Target, a CYTH domain-containing protein from unclassified Bacillota (possibly a single domain of it): MQSNIEIEAKVLLTKEEYQTLLKYLHLERYKKIEQVNHYVDTPNRELKDNDIALRIRETNDFILTLKTPLSEGLLEKNQNITWREYADLEDKGVFPKGDIKNFLEICGFNTMNFKILASLKTNRIELELDEGLLCLDENFYGKNNEITDYELEIESNSMEKAEELATKILKEIGVNKFKFNTHSKQSRAIDALK

Starting design, an 89-residue minibinder: NDDLELSIGLTVRSLRQFMQYLFDKFVESLERYEESDDPEERARAEKKIEFISGVLDGLQAHYREQVGEPDEFIDRLMREHNRLYRGFR

Co-folded model of the target and the binder:
């Protein structure tokens, strides 16, 4: 299992801003990483109530990810799982064994109560910057994937630097009024199904 | 050893940081409980107080089991937690 501290700034974009940014950064022909994120919690959102986020990210592989808060950023733990482990959770409610399960059980959660509550499909373009990582996301979620949104994410060594980079890039394409987003993809996906 | 990795996949450094975050949230929940007149808000705060207290206890026990010796930071944090929790009960 791998652990790291994730520090990122996020900005929801209009479709037009997304398209402008693609052109500005010359990303139109970059390979898109197709991901499906399956968000896991109890039906009563016990993990969310404790600022914990849990997901399975599906690409060619399946990665179980736990995010827990720190004073700055999030402690992110990743665990490769098999297709069978993913299927067993979906079909039988059997949570994958490993360090993430052990951590959650020490925290007092009953992992037999965990379910996939919602899924969100993302087409992601990644661009390495000198001082961080830029992700440009086209997201699909809600009933019948009816909702589309676009999001800029900048990961860096500090929140100040991440926000500075995001602000610089957005100002360069003429976007001077924007808000940093604190409403996660997970919350948006789950809330869309209520 | 701050970089020692425990079987739950955290280093001792990361464990201390997470426990400090939880302790801060524990204190915040105590303040909401004491300051609120709304029974629903007080009940929610009480639930969070009990949950965080249990997690902190479990993490300290896990550290001791894995490492076998005390940690000054964790012990100091847990002494203050225990003092506040007993006053709450």
């Amino acid at each position: 299992m791998q652990s790291n501290i994730e520090i990122e700034a996020k900005v929801l974009l209009t479709k037009e801003e997304y398209q402008t940014l693609l052109k500005y950064l010359h990303l139109e022909r970059y390979k898109k990483i197709e991901q499906v994120n399956h968000y896991v919690d109890t039906p009563n959102r016990e993990l969310k109530d404790n600022d914990i986020a849990l997901r399975i990210r599906e690409t060619n592989d399946f990665i179980l990810t736990l995010k827990t808060p720190l004073s700055e950023g999030l402690l992110e733990k990743n665990q490769n799982i098999t297709w069978r482990e993913y299927a067993d959770l979906e079909d039988k409610g059997v949570f994958p064994k490993g360090d993430i399960k052990n951590f959650l059980e020490i925290c007092g959660f009953n992992t037999m109560n965990f379910k996939i509550l919602a899924s969100l499909k993302t087409n992601r373009i990644e661009l390495e910057l000198d001082e961080g990582l830029l992700c440009l996301d086209e997201n699909f979620y809600g009933k019948n994937n009816e909702i589309t949104d676009y999001e800029l994410e900048i990961e860096s060594n500090s929140m100040e630097k991440a926000e500075e980079l995001a602000t610089k890039i957005l100002k360069e394409i003429g976007v001077n009024k924007f808000k940093f987003n604190t409403h996660s993809k997970q919350s948006r996906a789950i809330d869309a199904l209520k | 050893n701050d970089d020692l990795e425990l079987s739950i996949g955290l280093t001792v450094r990361s464990l201390r940081q997470f426990m400090q975050y939880l302790f801060d949230k524990f204190v915040e929940s105590l303040e909401r409980y004491e300051e609120s007149d709304d029974p629903e808000e007080r009940a929610r705060a009480e639930k969070k107080i009990e949950f965080i207290s249990g997690v902190l206890d479990g993490l300290q026990a896990h550290y001791r089991e894995q490492v076998g010796e005390p940690d000054e930071f964790i012990d100091r944090l847990m002494r203050e937690h225990n003092r506040l929790y007993r006053g709450f009960r």

The site combines a hydrophobic patch around target F103, I106 and C107, strand residues including S3, T68, L75 and K77, and a polar stretch at D49 to D51. A binder loop carrying I8, G9 and L10 lies against the strands and the patch. From binder helix 1, F18 touches target T68 and F103, and Y21 reaches target D51 and P69. Helix 2 runs from target D49 toward I106, presenting binder K48, F51, V55 and H62.

All structures and binding changes here are computational predictions, not observations. Each mutant is made from and compared with the reference, the best design so far.

When introduced into the starting binder, G9H is predicted to impair binding. The backbone of loop residue G9 hydrogen-bonds to target S3 and K77, and with histidine there the binder cannot be placed reliably. A side chain may crowd this close backbone approach.

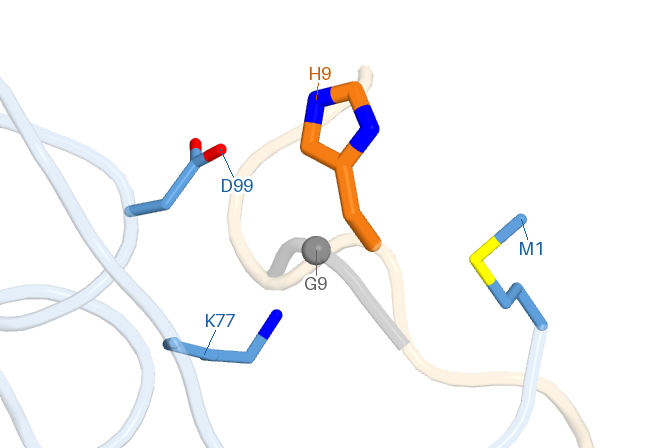
G9H near target M1, K77 and D99, with the old side chain in gray, the new one in orange and target residues in blue. Here and below, any dashes link polar atoms that lie close in one sampled model; a bond that most other predictions lack is treated as absent in the text.

L10H, within the binder's loop, has a roughly neutral influence on predicted binding. Histidine keeps leucine's contacts with target L75, K77 and F103 and adds a hydrogen bond to K77, while binder G9 loses its own bond to that lysine. The changes may offset each other, and L10 stays.

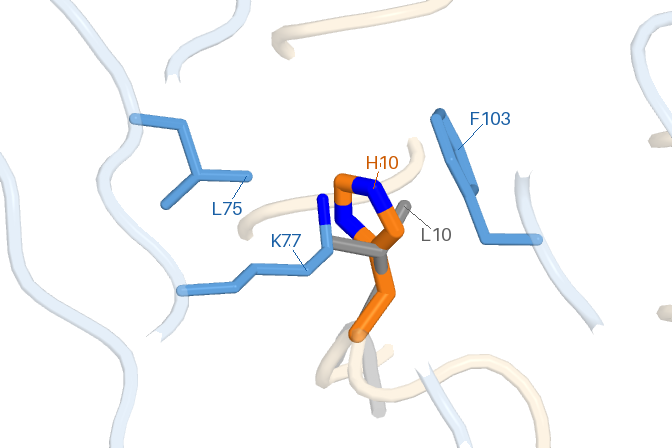
L10H beside target L75, K77 and F103.

With Y21V in helix 1, predicted affinity stays about where it is. Valine gives up tyrosine's hydrogen bond to target D51, still touches P69 and picks up L70. Either the bond contributes little or the new nonpolar contact makes up for it. The reference keeps Y21.

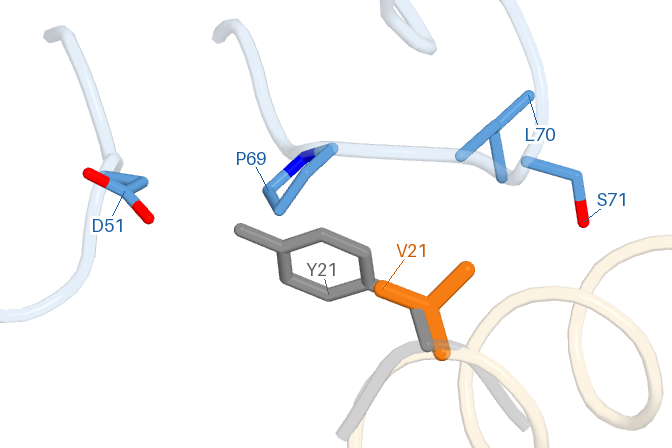
Y21V with target D51, P69, L70 and S71.

The G9R mutant is predicted to underperform the reference. Where glycine bonds through its backbone to target S3 and K77, arginine leaves no trustworthy model of the complex, so its contacts cannot be read. Taken with G9H, this suggests little room for a large side chain.

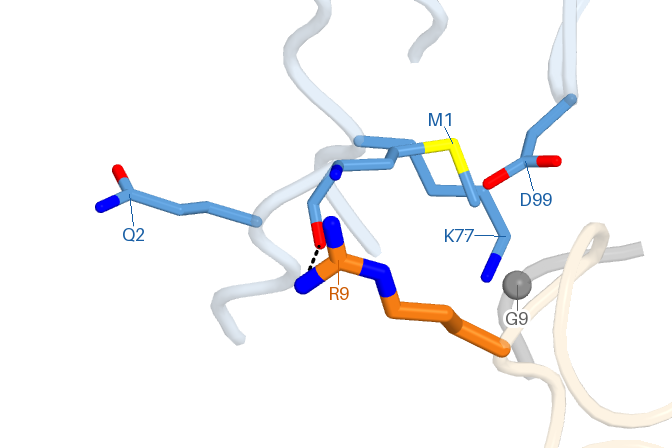
G9R near target M1, Q2, K77 and D99.

The computed binding call for V55A is a large gain. This helix 2 position rests on target C107 before and after, and binder F51 even loses its contact with C107, so the contacts alone do not explain the result. Alanine may let the helix sit more comfortably against the target, and it generally suits a helix better than β-branched valine. This mutant becomes the reference.

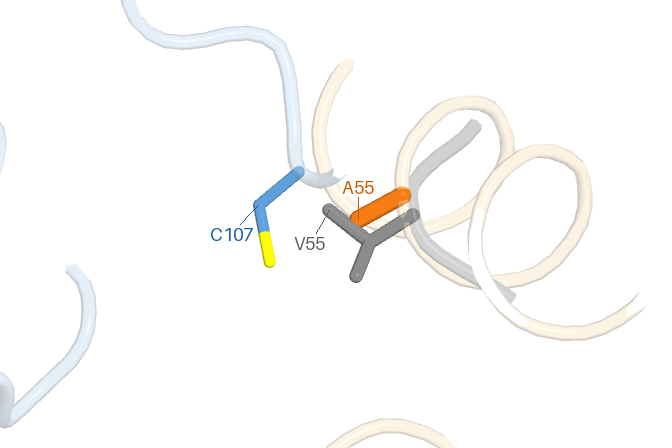
V55A opposite target C107.

Q17M is expected to strengthen the complex. In helix 1, glutamine touches only target L70, whereas methionine also reaches I5 and E72 and makes a backbone-to-backbone hydrogen bond with S71. Elsewhere, binder G9 gains a bond to target S3 and binder F18 a contact with target L70. The flexible, nonpolar side chain plausibly settles the helix against this target loop. Q17M joins V55A in the reference.

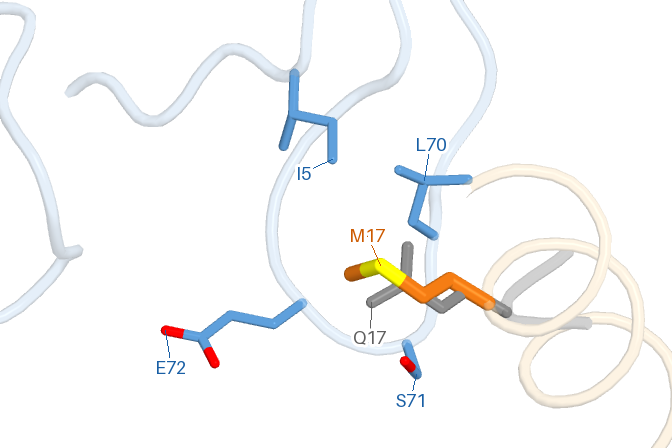
Q17M among target I5, L70, S71 and E72.

Introducing A55L is predicted to impair binding severely. Leucine still touches target C107, but binder I8, F18 and L59 lose their contacts with target N102, L70 and I106, respectively. Such scattered losses suggest that bulk at position 55 wedges the surfaces apart.

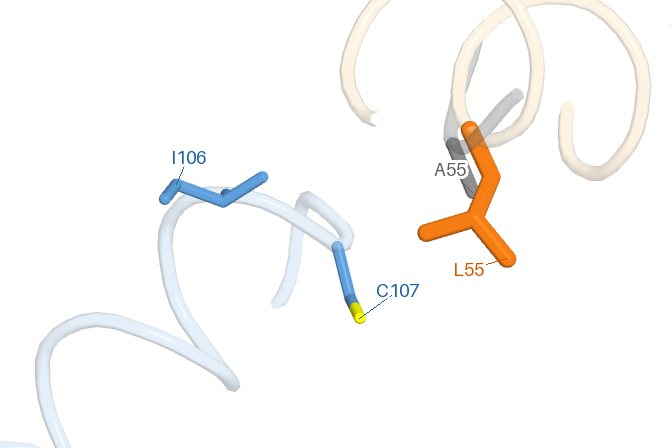
A55L facing target I106 and C107.

The reversion A55V, within helix 2, disfavors binding in the model. Contact with target C107 remains, but binder G9 loses its bond to target S3, binder L10 leaves target K77, and binder F51 leaves target G108. Binder E5 also comes near the like-charged target D99. Even this modest extra bulk appears to shift the binder, and A55 stays.

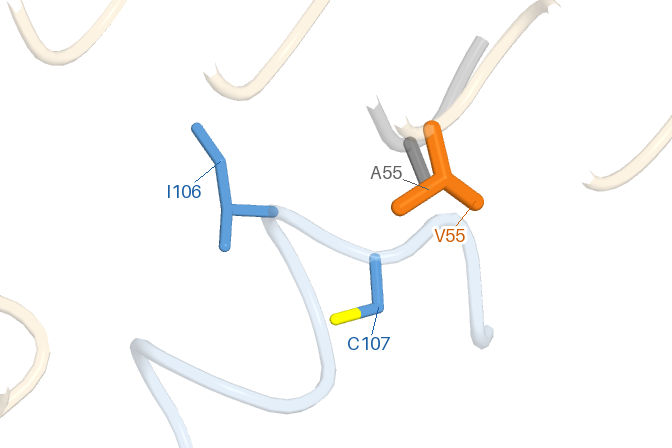
A55V facing target I106 and C107.

In the event of H62F, affinity is expected to change little. Either ring lies against target I106 from helix 2, and the more hydrophobic one finds no new partner. The reference keeps H62.

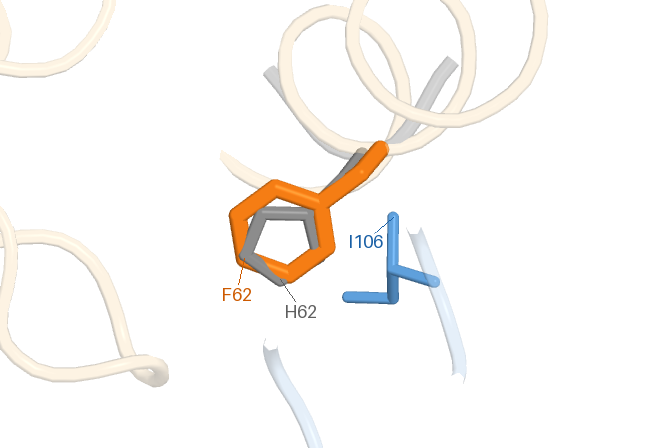
H62F next to target I106.

Assessed against the reference, L59K is predicted to perform far worse. Leucine in helix 2 covers target I106 and C107, and the lysine mutant has no dependable bound arrangement. The likely cost is burying a charge against a nonpolar patch.

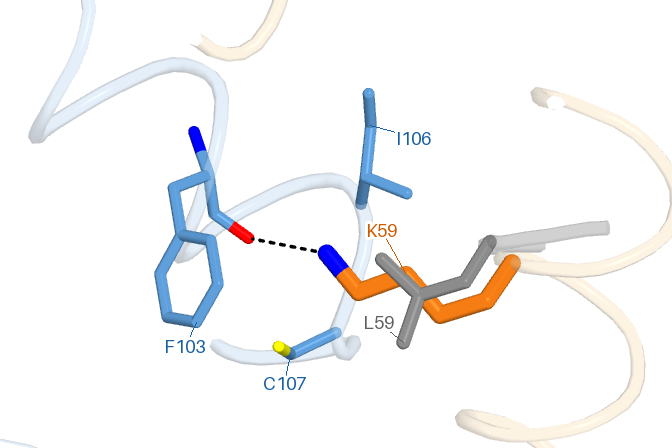
L59K with target F103, I106 and C107.

The predicted call for S14A is essentially no change. Serine in helix 1 only grazes target L70 and L75, and alanine just brushes L70. Both seem too short to contribute much, and the edit is not kept.

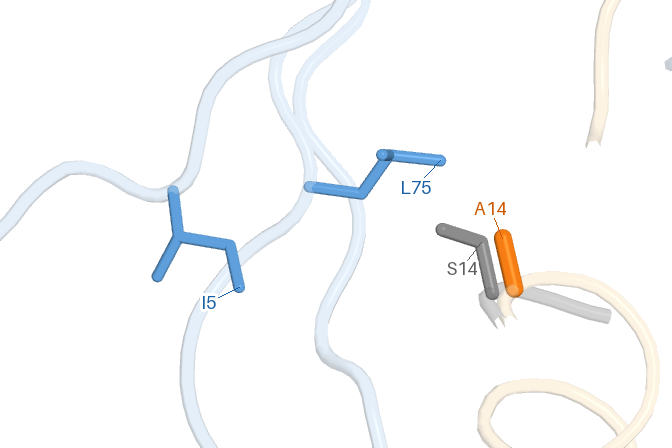
S14A near target I5 and L75.

S14E is expected to make the complex stronger. Where serine hardly reaches the target, glutamate rests against L75, hydrogen-bonds to S3 and forms a salt bridge with K77, although binder G9 loses its bond to target S3. A longer polar side chain appears to span the gap to the strands. S14E is carried forward with Q17M and V55A.

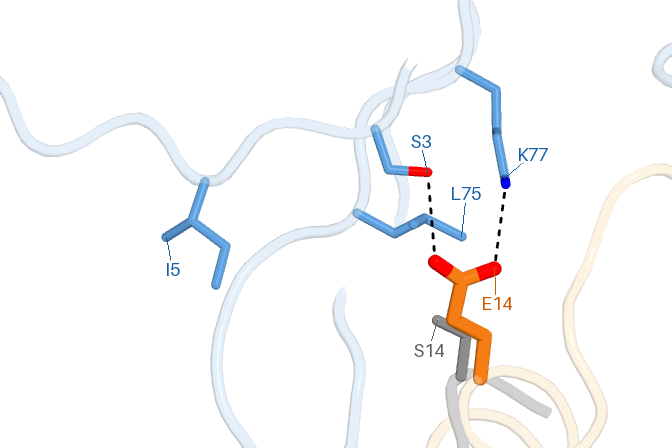
S14E among target S3, I5, L75 and K77.

When introduced into this new reference, M17G impairs modelled binding. Methionine's packing against target L70 and E72 shrinks to a glancing contact with L70, the backbone bond to target S71 disappears, and binder F18 loses target L70. The side chain seems to hold the backbone where that bond can form, and glycine may also loosen the helix.

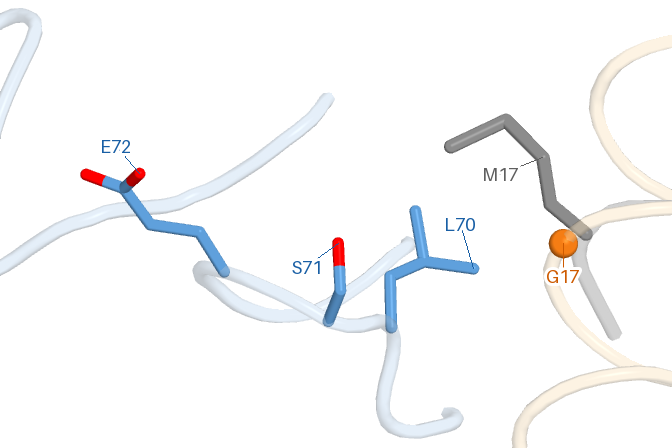
M17G beside target L70, S71 and E72.

F18Y, within helix 1, is about neutral for predicted binding. Tyrosine retains phenylalanine's contacts with target T68, L70 and F103 but not C107. The shared aromatic ring probably does most of the work, and F18 stays.

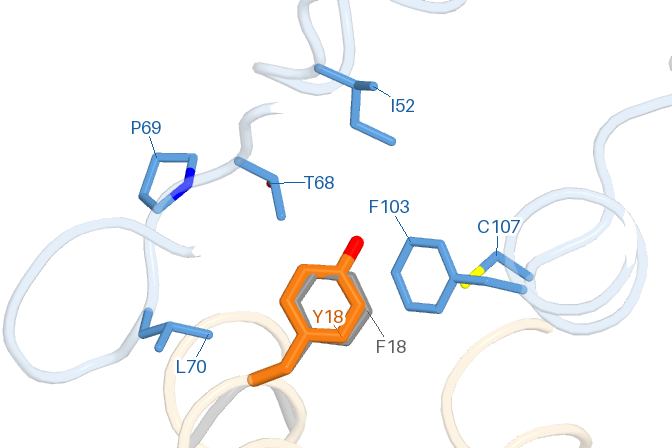
F18Y with target T68, P69, L70, F103 and C107.

With M17T, affinity is expected to decrease. Threonine touches target L70 but loses E72 and the backbone bond to S71. Binder L10 also parts from target L75, and binder F18 from target L70 and C107. A short, β-branched residue apparently cannot supply methionine's reach, so the reference retains M17.

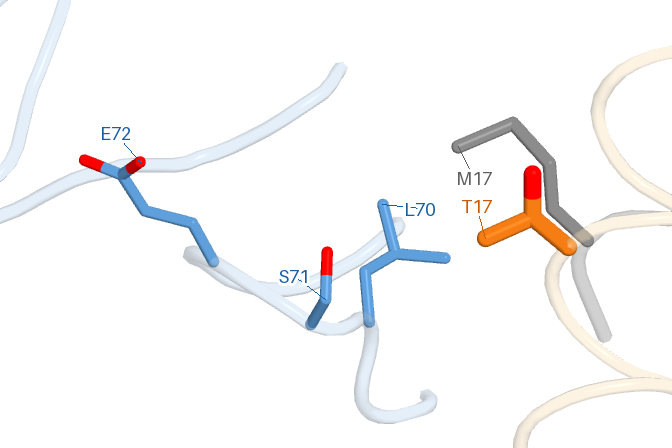
M17T beside target L70, S71 and E72.

The E14Q mutant is predicted to perform much like the reference. Glutamine preserves the hydrogen bond to target S3 and the packing against L75 but lacks the salt bridge with K77. This suggests that length and hydrogen bonding matter more here than charge. E14 stays.

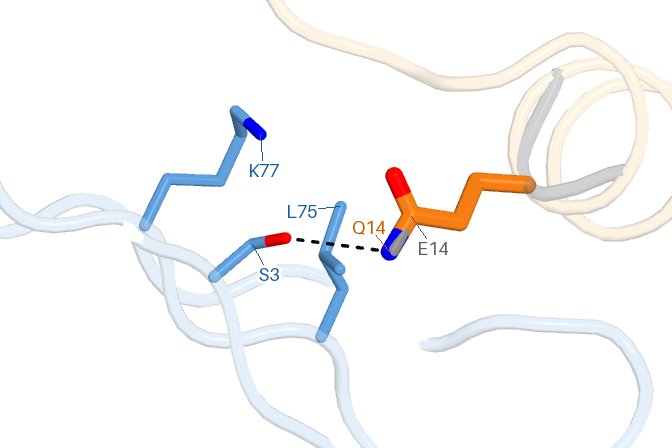
E14Q with target S3, L75 and K77.

The computed call for S7E is no appreciable change. This binder loop position bonds to target N102 through its backbone, which either residue can do. The edit is not carried forward.

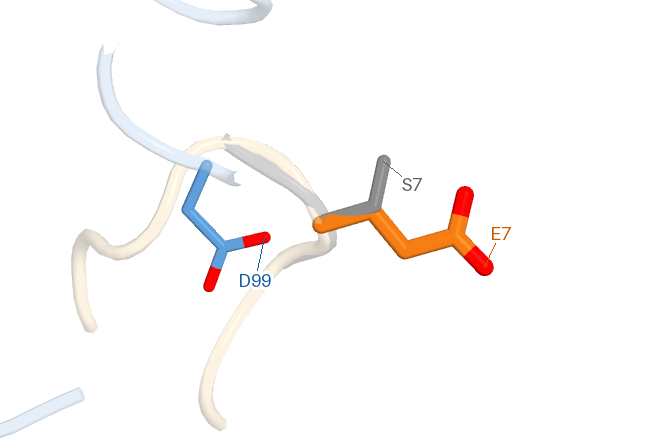
S7E near target D99.

The best design combines S14E, Q17M and V55A and is predicted to bind far better than the start: NDDLELSIGLTVRELRMFMQYLFDKFVESLERYEESDDPEERARAEKKIEFISGALDGLQAHYREQVGEPDEFIDRLMREHNRLYRGFR

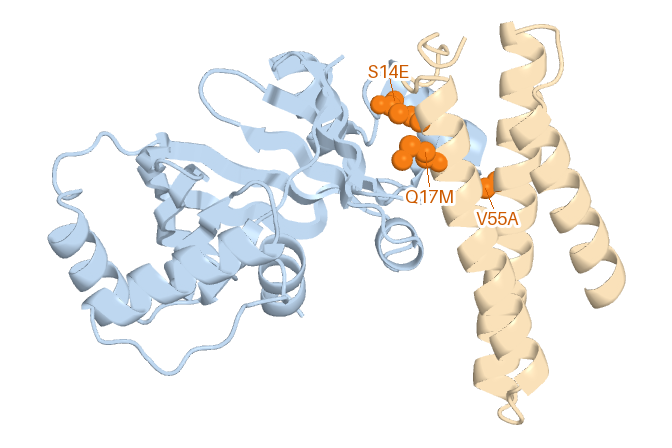
The whole final complex, with the target in pale blue, the binder in pale orange and the side chains that differ from the start as orange spheres.

The predictions favor a close, nonpolar fit between binder helix 2 and target I106 and C107, with a small alanine at position 55 and a hydrophobic leucine at 59. On helix 1, they favor methionine at 17 to lie along the target's L70 to E72 loop, and a long hydrogen-bonding residue at 14, glutamate or glutamine, to reach target S3 and L75. Either phenylalanine or tyrosine serves at binder position 18, against target T68, L70 and F103. In the binder loop, glycine is preferred at 9, where the backbone meets target K77.

Binder positions 7, 10, 21 and 62 tolerate the replacements tried, with no predicted gain. The changes that the predictions argue against are large side chains at 9, valine or leucine at 55, a lysine's charge at 59, and short residues at 17.